Engineer: The target is Pas23: MPLGTPVDPAFVLGTREHAERLTEGRHAGVQAALQWLAFSHLPEDLQRFSRPFYQTAAELLIEITVDSPELTTALNSLVEAKDWAVRAGIRAKHGRPGPVARPATVVNPPLFEEPGQ
The starting nanobody, numbered sequentially along its chain: QVQLQESGGGLVQAGGSLRLSCAAAGRDFEIFRAGWFRQAPGKEREFVGTMSWLTGRTYYADSVKGRFIISRDNAKNTVYLQMNSLKPEDTAVYYCAALIEDLSSPGLTMYWGQGTQVTVSS

Backbone model:
């Protein structure tokens, strides 16, 4: 058994190649979501904030083999959560950059606005 | 509903460049993340690259790293793919995909463009 034998990236969680293998033949939305959960490009110290989301998605895809709008919704929600977690991890390592600004929306206040207005 | 429209495809000689655009149009939406995929005849769709609006981070397939650059123009709700040093192997239909929060519909939804043909000749 040679030490240092290269591991096939298609069997390493969080790589683009693993995501390609796991979603081969699946709906385009499933494929895109898992690709967007990949984390091998992140600095190693930040990968730990993304890894749980990828791992959860991979486990779901192993168990749920029939694509559906519900499945893609779950995966898209994981993509959102992962991006927020990585942003929070960056903040924790680099100090407090100030309040997190959310993207602007056409619905101005974070509170309710009346219907039809 | 939000719609994505790609443009900028065409025929180019090897070594050349093209810039693809993907404009999101509609009412009351926000882009959360966008990316590019491509599909050559007889092959599976292949990831090209993606950009997160929340982190500012991009990442790319190894086959395009250093040659392709994703950028955005928030005022135009547009994501771009600058493709440099093009090779015949880059020939494919390129698709834009985006996770978008449509305020008239709950949740983040993945939207896809219709695709734009890129052909790289030797």
């Amino acid at each position: 058994m040679p030490l240092g034998t290269p591991v096939d990236p298609a069997f390493v969680l969080g790589t683009r190649e693993h995501a390609e293998r796991l979603t081969e033949g699946r709906h385009a939305g499933v494929q895109a979501a898992l690709q967007w959960l990949a984390f091998s490009h992140l600095p190693e110290d930040l990968q730990r904030f993304s890894r749980p989301f990828y791992q959860t998605a991979a486990e779901l895809l192993i168990e749920i083999t029939v694509d559906s709008p519900e499945l893609t919704t779950a995966l898209n929600s994981l993509v959102e959560a992962k991006d927020w977690a990585v942003r929070a991890g960056i903040r924790a390592k680099h100090g407090r950059p100030g309040p997190v600004a959310r993207p602007a929306t056409v619905v101005n206040p974070p509170l309710f606005e009346e219907p039809g207005q | 509903q939000v719609q994505l429209q790609e443009s900028g495809g065409g025929l180019v000689q090897a070594g050349g460049s093209l810039r693809l655009s993907c404009a999101a149009a509609g009412r009351d939406f926000e882009i959360f993340r966008a990316g590019w995929f491509r599909q050559a005849p007889g092959k599976e769709r292949e990831f090209v690259g993606t950009m997160s609006w929340l982190t500012g981070r991009t990442y790319y397939a190894d086959s395009v790293k250093g040659r392709f650059i994703i950028s955005r123009d928030n005022a135009k709700n547009t994501v771009y793919l600058q493709m440099n040093s093009l090779k015949p192997e880059d020939t494919a239909v390129y698709y834009c995909a985006a996770l978008i929060e449509d305020l008239s519909s709950p949740g983040l939804t993945m939207y896809w463009g219709q695709g734009t043909q890129v052909t790289v000749s030797s």
Every structure, gain, loss and tie discussed here is computed, not measured.

The first mutant is Y59S in CDR2, where the binder's Tyr59 lies against the target's Ala38 and His41. How does it fare?

Analyst: It ranks better and becomes the baseline. Ser59 keeps touching His41 and hydrogen-bonds to both it and the target's Arg16. Either those bonds or the loss of a bulky ring could account for the gain.

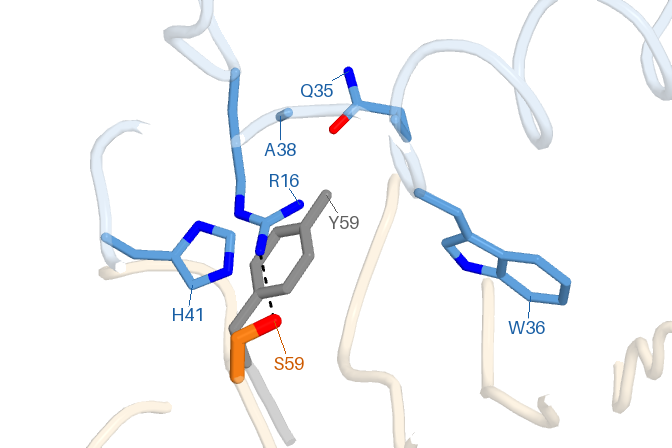
Y59S near the target's Arg16, Ala38 and His41, with the old side chain gray, the new one orange and target residues blue. Throughout, dashed lines are the polar contacts of just the one model drawn; the text follows the consensus of the predictions, so the two can differ.

Engineer: What about S59A, removing the hydroxyl that makes those two bonds?

Analyst: Predicted affinity holds about level, and Ser59 stays. Alanine only rests against His41, so small size probably matters more here than the hydrogen bonds.

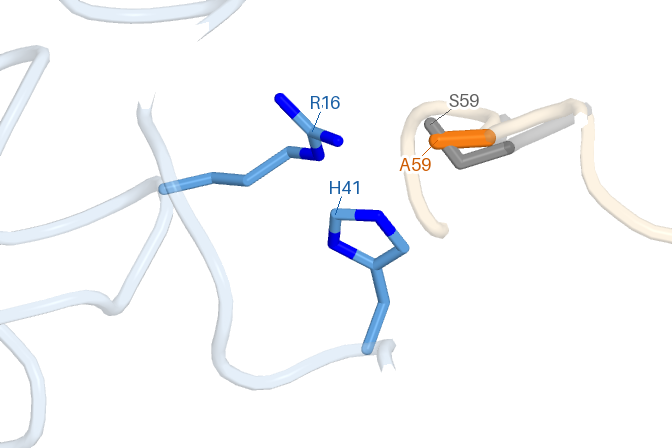
S59A beside the target's Arg16 and His41.

Engineer: In CDR3, Leu99 sits against the target's Trp36, Asn76 and Val79. What does L99K do?

Analyst: It ranks far worse, and the binder cannot be placed reliably. Burying a charge against this largely nonpolar patch is probably costly.

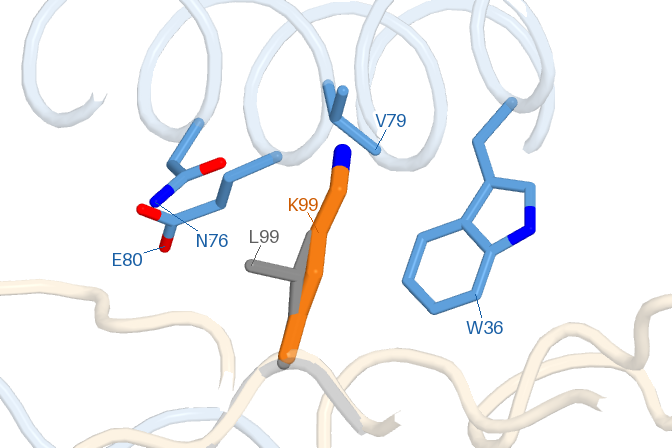
L99K overlaid on the baseline's pose, near the target's Trp36, Asn76 and Val79.

Engineer: Glu101, also in CDR3, has no stable contact with the target. And E101R?

Analyst: Predicted affinity increases, and this is the new baseline. Arg101 forms a salt bridge with the target's Glu80. The charge reversal plausibly suits a helix that also carries the acidic Asp83.

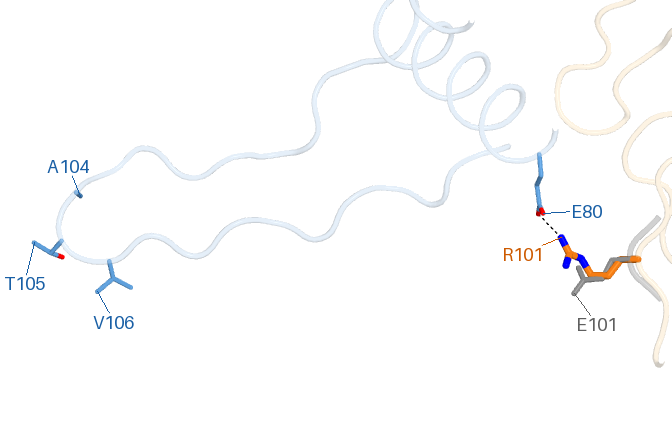
E101R with the target's Glu80, Ala104, Thr105 and Val106.

Engineer: Ala34 in CDR1 just grazes the target's Trp36. How about A34F?

Analyst: That mutant is far inferior by the score. Phe34 still only grazes Trp36, while the binder shifts and its framework Phe47 loses that tryptophan. The ring may disturb the nanobody's own packing.

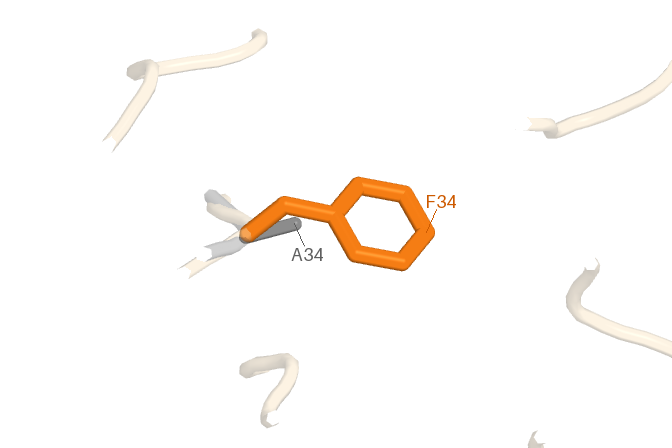
A34F with the old binder overlaid on the new pose and no target residue near enough to draw.

Engineer: Its neighbor Gly35 also brushes Trp36. What happens with G35L?

Analyst: Predicted affinity decreases sharply, and no dependable pose emerges. Having no side chain, glycine probably leaves room for the target's indole ring, which leucine would crowd.

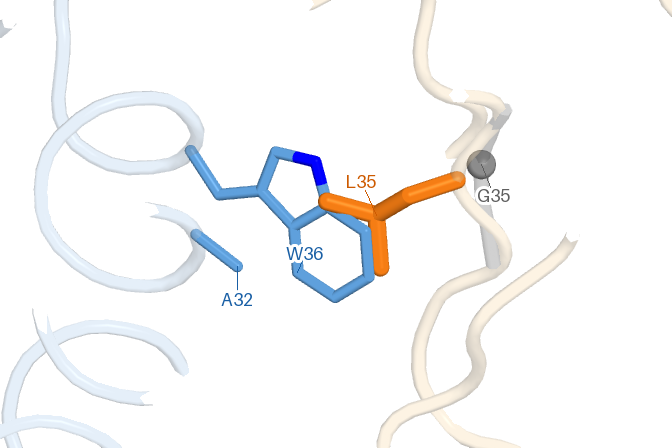
G35L overlaid on the baseline's pose, near the target's Ala32 and Trp36.

Engineer: Next is F32W+S59E. Phe32 in CDR1 contacts the target's Glu80 and Asp83, and Ser59 bonds to Arg16 and His41.

Analyst: The pair ranks about the same and is not kept. Trp32 lies against the target's Trp84 instead. Glu59 forms a salt bridge with Arg16, bonds to His41 and touches Leu42, while the binder's Arg57 loses the target's Pro43. Gains and losses may cancel, but the two swaps cannot be separated.

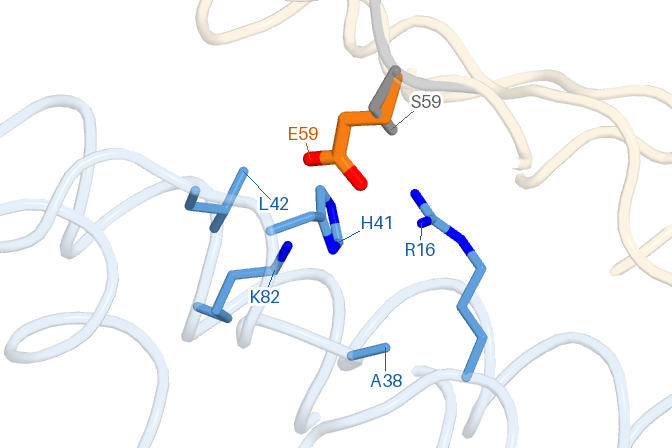
S59E near the target's Arg16, His41 and Leu42, with the old binder overlaid on the new pose.

Engineer: And L54I+L99W? Leu54 in CDR2 touches the target's Asp83, Trp84 and Arg87, with a backbone hydrogen bond to the last. Leu99 meets Trp36, Asn76 and Val79.

Analyst: This ranks much worse, with no trustworthy pose. I suspect the bulky tryptophan, since position 99 has already proved sensitive, but this mutant does not isolate it.

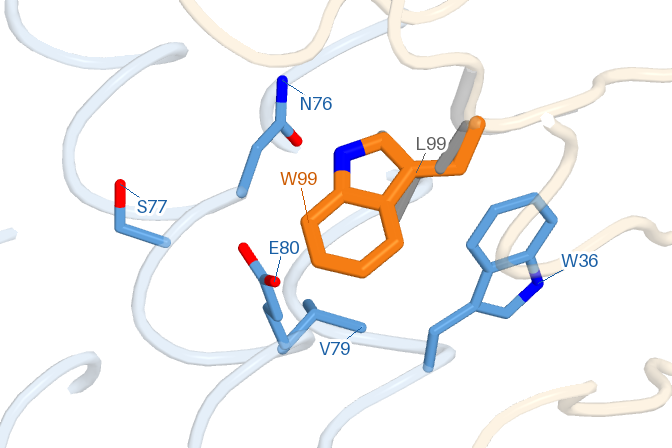
L99W overlaid on the baseline's pose, near the target's Trp36, Asn76 and Val79.

Engineer: G35S+A98V changes Gly35 and CDR3's Ala98, both in faint contact with Trp36. What is the result?

Analyst: It is greatly inferior by the score. Ser35 touches Trp36 and hydrogen-bonds to it, while Val98 makes no lasting contact. Meanwhile the binder's Phe37 and Phe47 lose their packing on Trp36, and Thr50 loses its bond to it. One new bond seems a poor trade for that cradle, though either swap could be responsible.

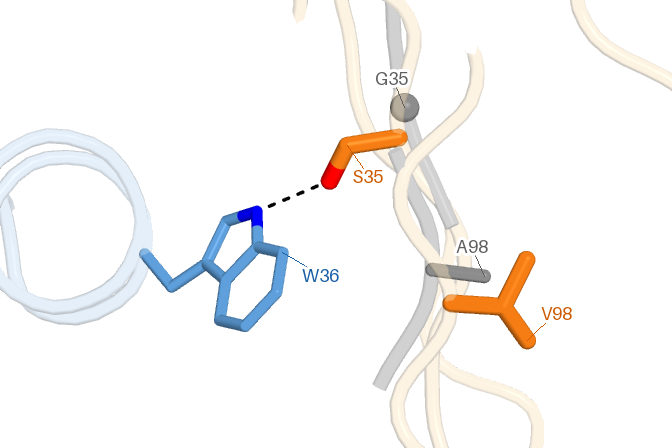
G35S and A98V beside the target's Trp36.

Engineer: What of W53F+L54I in CDR2? Trp53 has no consistent target contact, and Leu54 sits on Asp83, Trp84 and Arg87.

Analyst: It is superior by the score, so both swaps join the baseline. Phe53 makes no steady contact either, and Ile54 keeps leucine's partners and backbone bond. Elsewhere, the binder's Met110 gains the target's Ala33, and Phe32 loses Asp83. These contacts do not clearly explain the gain. Isoleucine is tolerated here, though, which adds to the suspicion of Trp99.

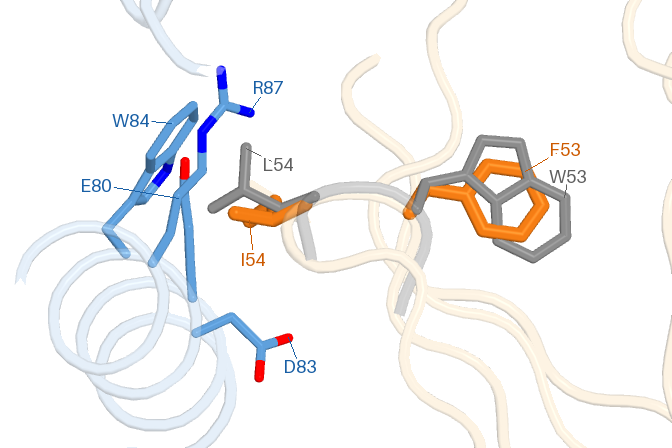
L54I and W53F near the target's Asp83, Trp84 and Arg87.

Engineer: Thr55 in CDR2 rests on the target's Asp83, Val86 and Arg87. How does T55E compare?

Analyst: Predicted affinity is essentially unchanged, so the baseline stands. Glu55 keeps those partners but brings a negative charge near Asp83, perhaps offset by the positive Arg87. The pose moves, and Ile54 trades its packing on Arg87 for Glu80.

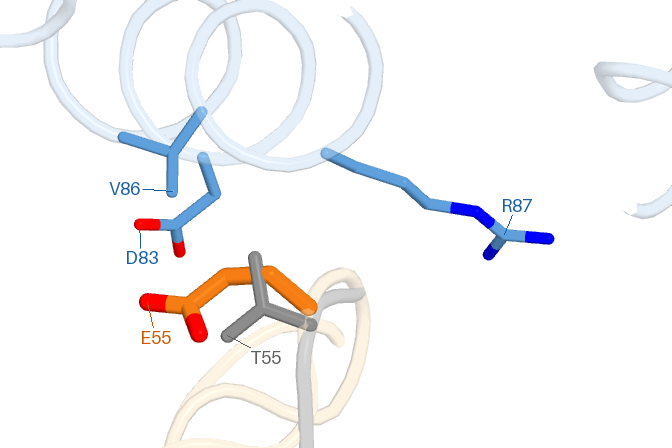
T55E with the target's Asp83, Val86 and Arg87.

Engineer: Leu103 in CDR3 makes no regular contact with the target. What does L103Y do?

Analyst: It ties by the score and is dropped. Tyr103 finds no steady partner either, which probably explains the tie. The binder's Leu108 picks up Asn76, while Phe37 loses the target's Gln35 and Leu99 loses Trp36.

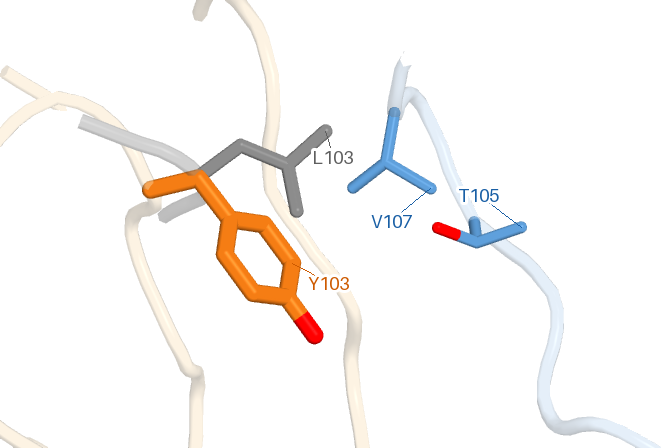
L103Y near the target's Thr105 and Val107.

Engineer: Back at the binder's Gly35, at the edge of Trp36, how does G35D do?

Analyst: It ranks far worse and gives no credible pose. Leucine, aspartate and, in a pair, serine have now all fared badly there, suggesting a lack of space whatever the chemistry.

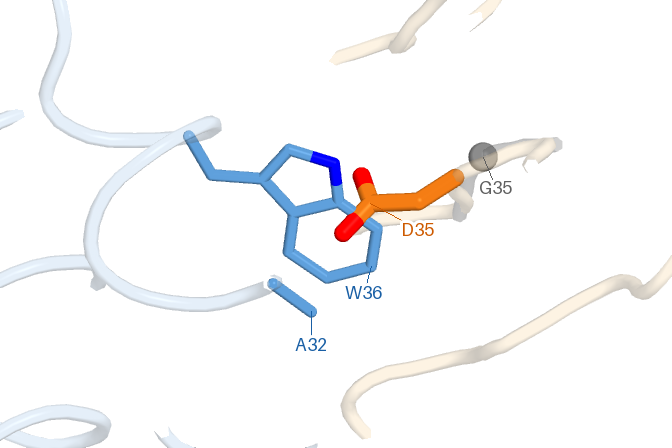
G35D overlaid on the baseline's pose, near the target's Ala32 and Trp36.

Engineer: Now F32N+T55E. Phe32 touches just Glu80 in this baseline, and Thr55 lies on Asp83, Val86 and Arg87.

Analyst: Predicted affinity increases, and both swaps are carried forward. Asn32 hydrogen-bonds to Glu80, and Glu55 keeps threonine's partners, again close to Asp83's like charge. Leu108 gains Asn76, while Ile54 stops packing on Arg87 and Leu99 on Trp36. Since T55E alone is neutral, F32N probably drives the gain, alone or with Glu55's help. An amide suits a carboxylate better than a phenyl ring does.

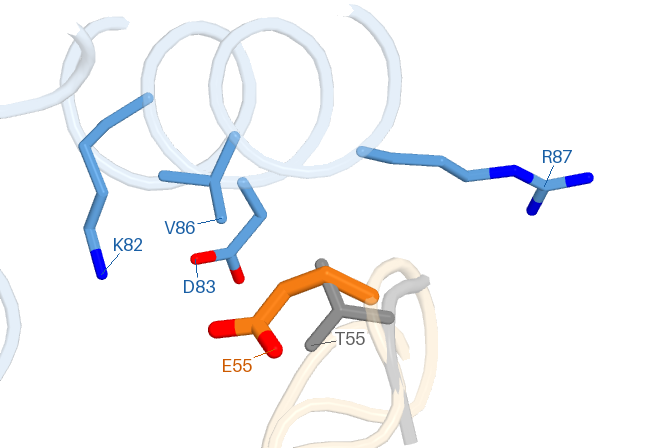
T55E among the target's Lys82, Asp83, Val86 and Arg87.

Engineer: Leu99 now contacts Asn76 and Val79. What about L99F?

Analyst: Predicted affinity decreases steeply. Phe99 keeps both partners and reaches Trp36, but Met110 loses Ala33. With the lysine and tryptophan results, this suggests the site needs leucine's size and shape as well as its nonpolar character.

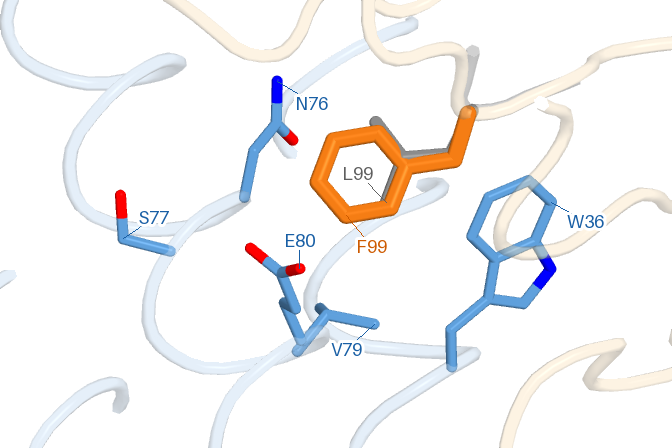
L99F near the target's Trp36, Asn76 and Val79.

Engineer: R57Q+R101S replaces two arginines. Arg57 in CDR2 lies along the target's Pro43 and Leu46, and Arg101 pairs with Glu80. How does it rank?

Analyst: Worse, so both arginines stay. Gln57 only skims the target's Leu46 and Ile90, and Ser101 has no stable contact. Losing the salt bridge fits the earlier gain from E101R, but the lost packing at 57 may contribute too.

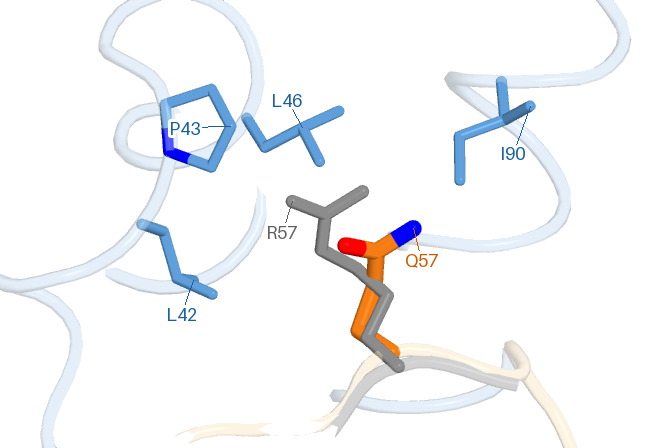
R57Q near the target's Pro43, Leu46 and Ile90.

Engineer: And S59Y+M110L? Ser59 bonds to Arg16 and touches His41, while Met110 in CDR3 spans the target's Ala32, Ala33 and Trp36.

Analyst: The mutant is far inferior by the score. Tyr59 touches His41 and Leu42 without bonding to Arg16, and Leu110 keeps only Trp36. The binder shifts, and Arg57 loses Pro43. This undoes a favorable swap, and branched leucine may also lack methionine's reach, but their shares are unknown.

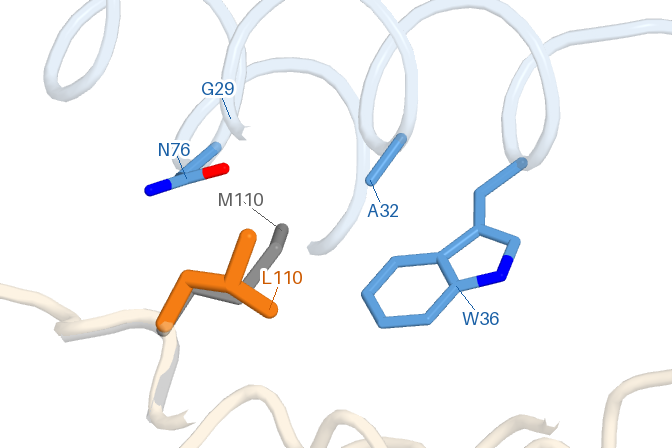
M110L near the target's Ala32 and Trp36, with the old binder overlaid on the new pose.

Engineer: Which design comes out best overall?

Analyst: The one carrying F32N+W53F+L54I+T55E+Y59S+E101R. It ranks far better than the start, and its interface is predicted with confidence: QVQLQESGGGLVQAGGSLRLSCAAAGRDFEINRAGWFRQAPGKEREFVGTMSFIEGRTSYADSVKGRFIISRDNAKNTVYLQMNSLKPEDTAVYYCAALIRDLSSPGLTMYWGQGTQVTVSS

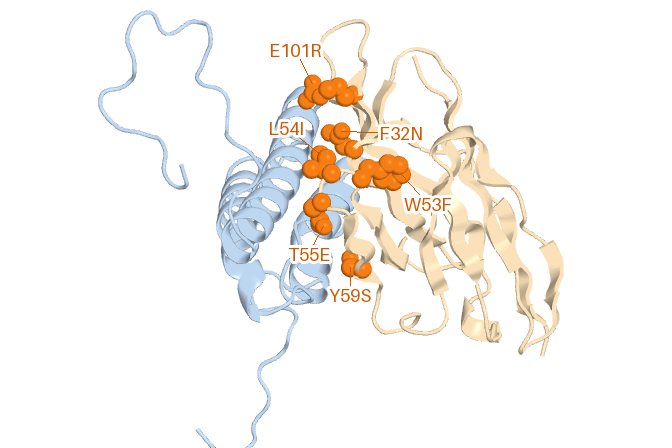
The final complex, with the target pale blue, the binder pale orange and side chains that differ from the start as orange spheres.

Engineer: So what does this target want from a binder?

Analyst: The predictions favor a close-fitting cradle for the target's Trp36, made of the binder's Arg33, Phe37, Phe47, Thr50, Ala97 and Met110, with Trp112 covering the nearby Ala28 and Ala32. Most of these are inferred from contacts alone. Beside that cradle, they favor keeping the binder's Ala34 and Gly35 small and position 99 a leucine.

Along the target's acidic helix they favor polar and positive partners: Asn32 and Arg101 for Glu80, and Arg33 and Ser52 for Asp83. A branched nonpolar residue at 54 suits Trp84. Near the target's His41, serine or alanine does well at 59, and Arg57 supplies packing on Pro43 and Leu46.

They disfavor bulk at binder position 34, every side chain tried at 35, lysine or an aromatic ring at 99, and tyrosine at 59. Above all, they disfavor new contacts that come at the cost of the fit around Trp36.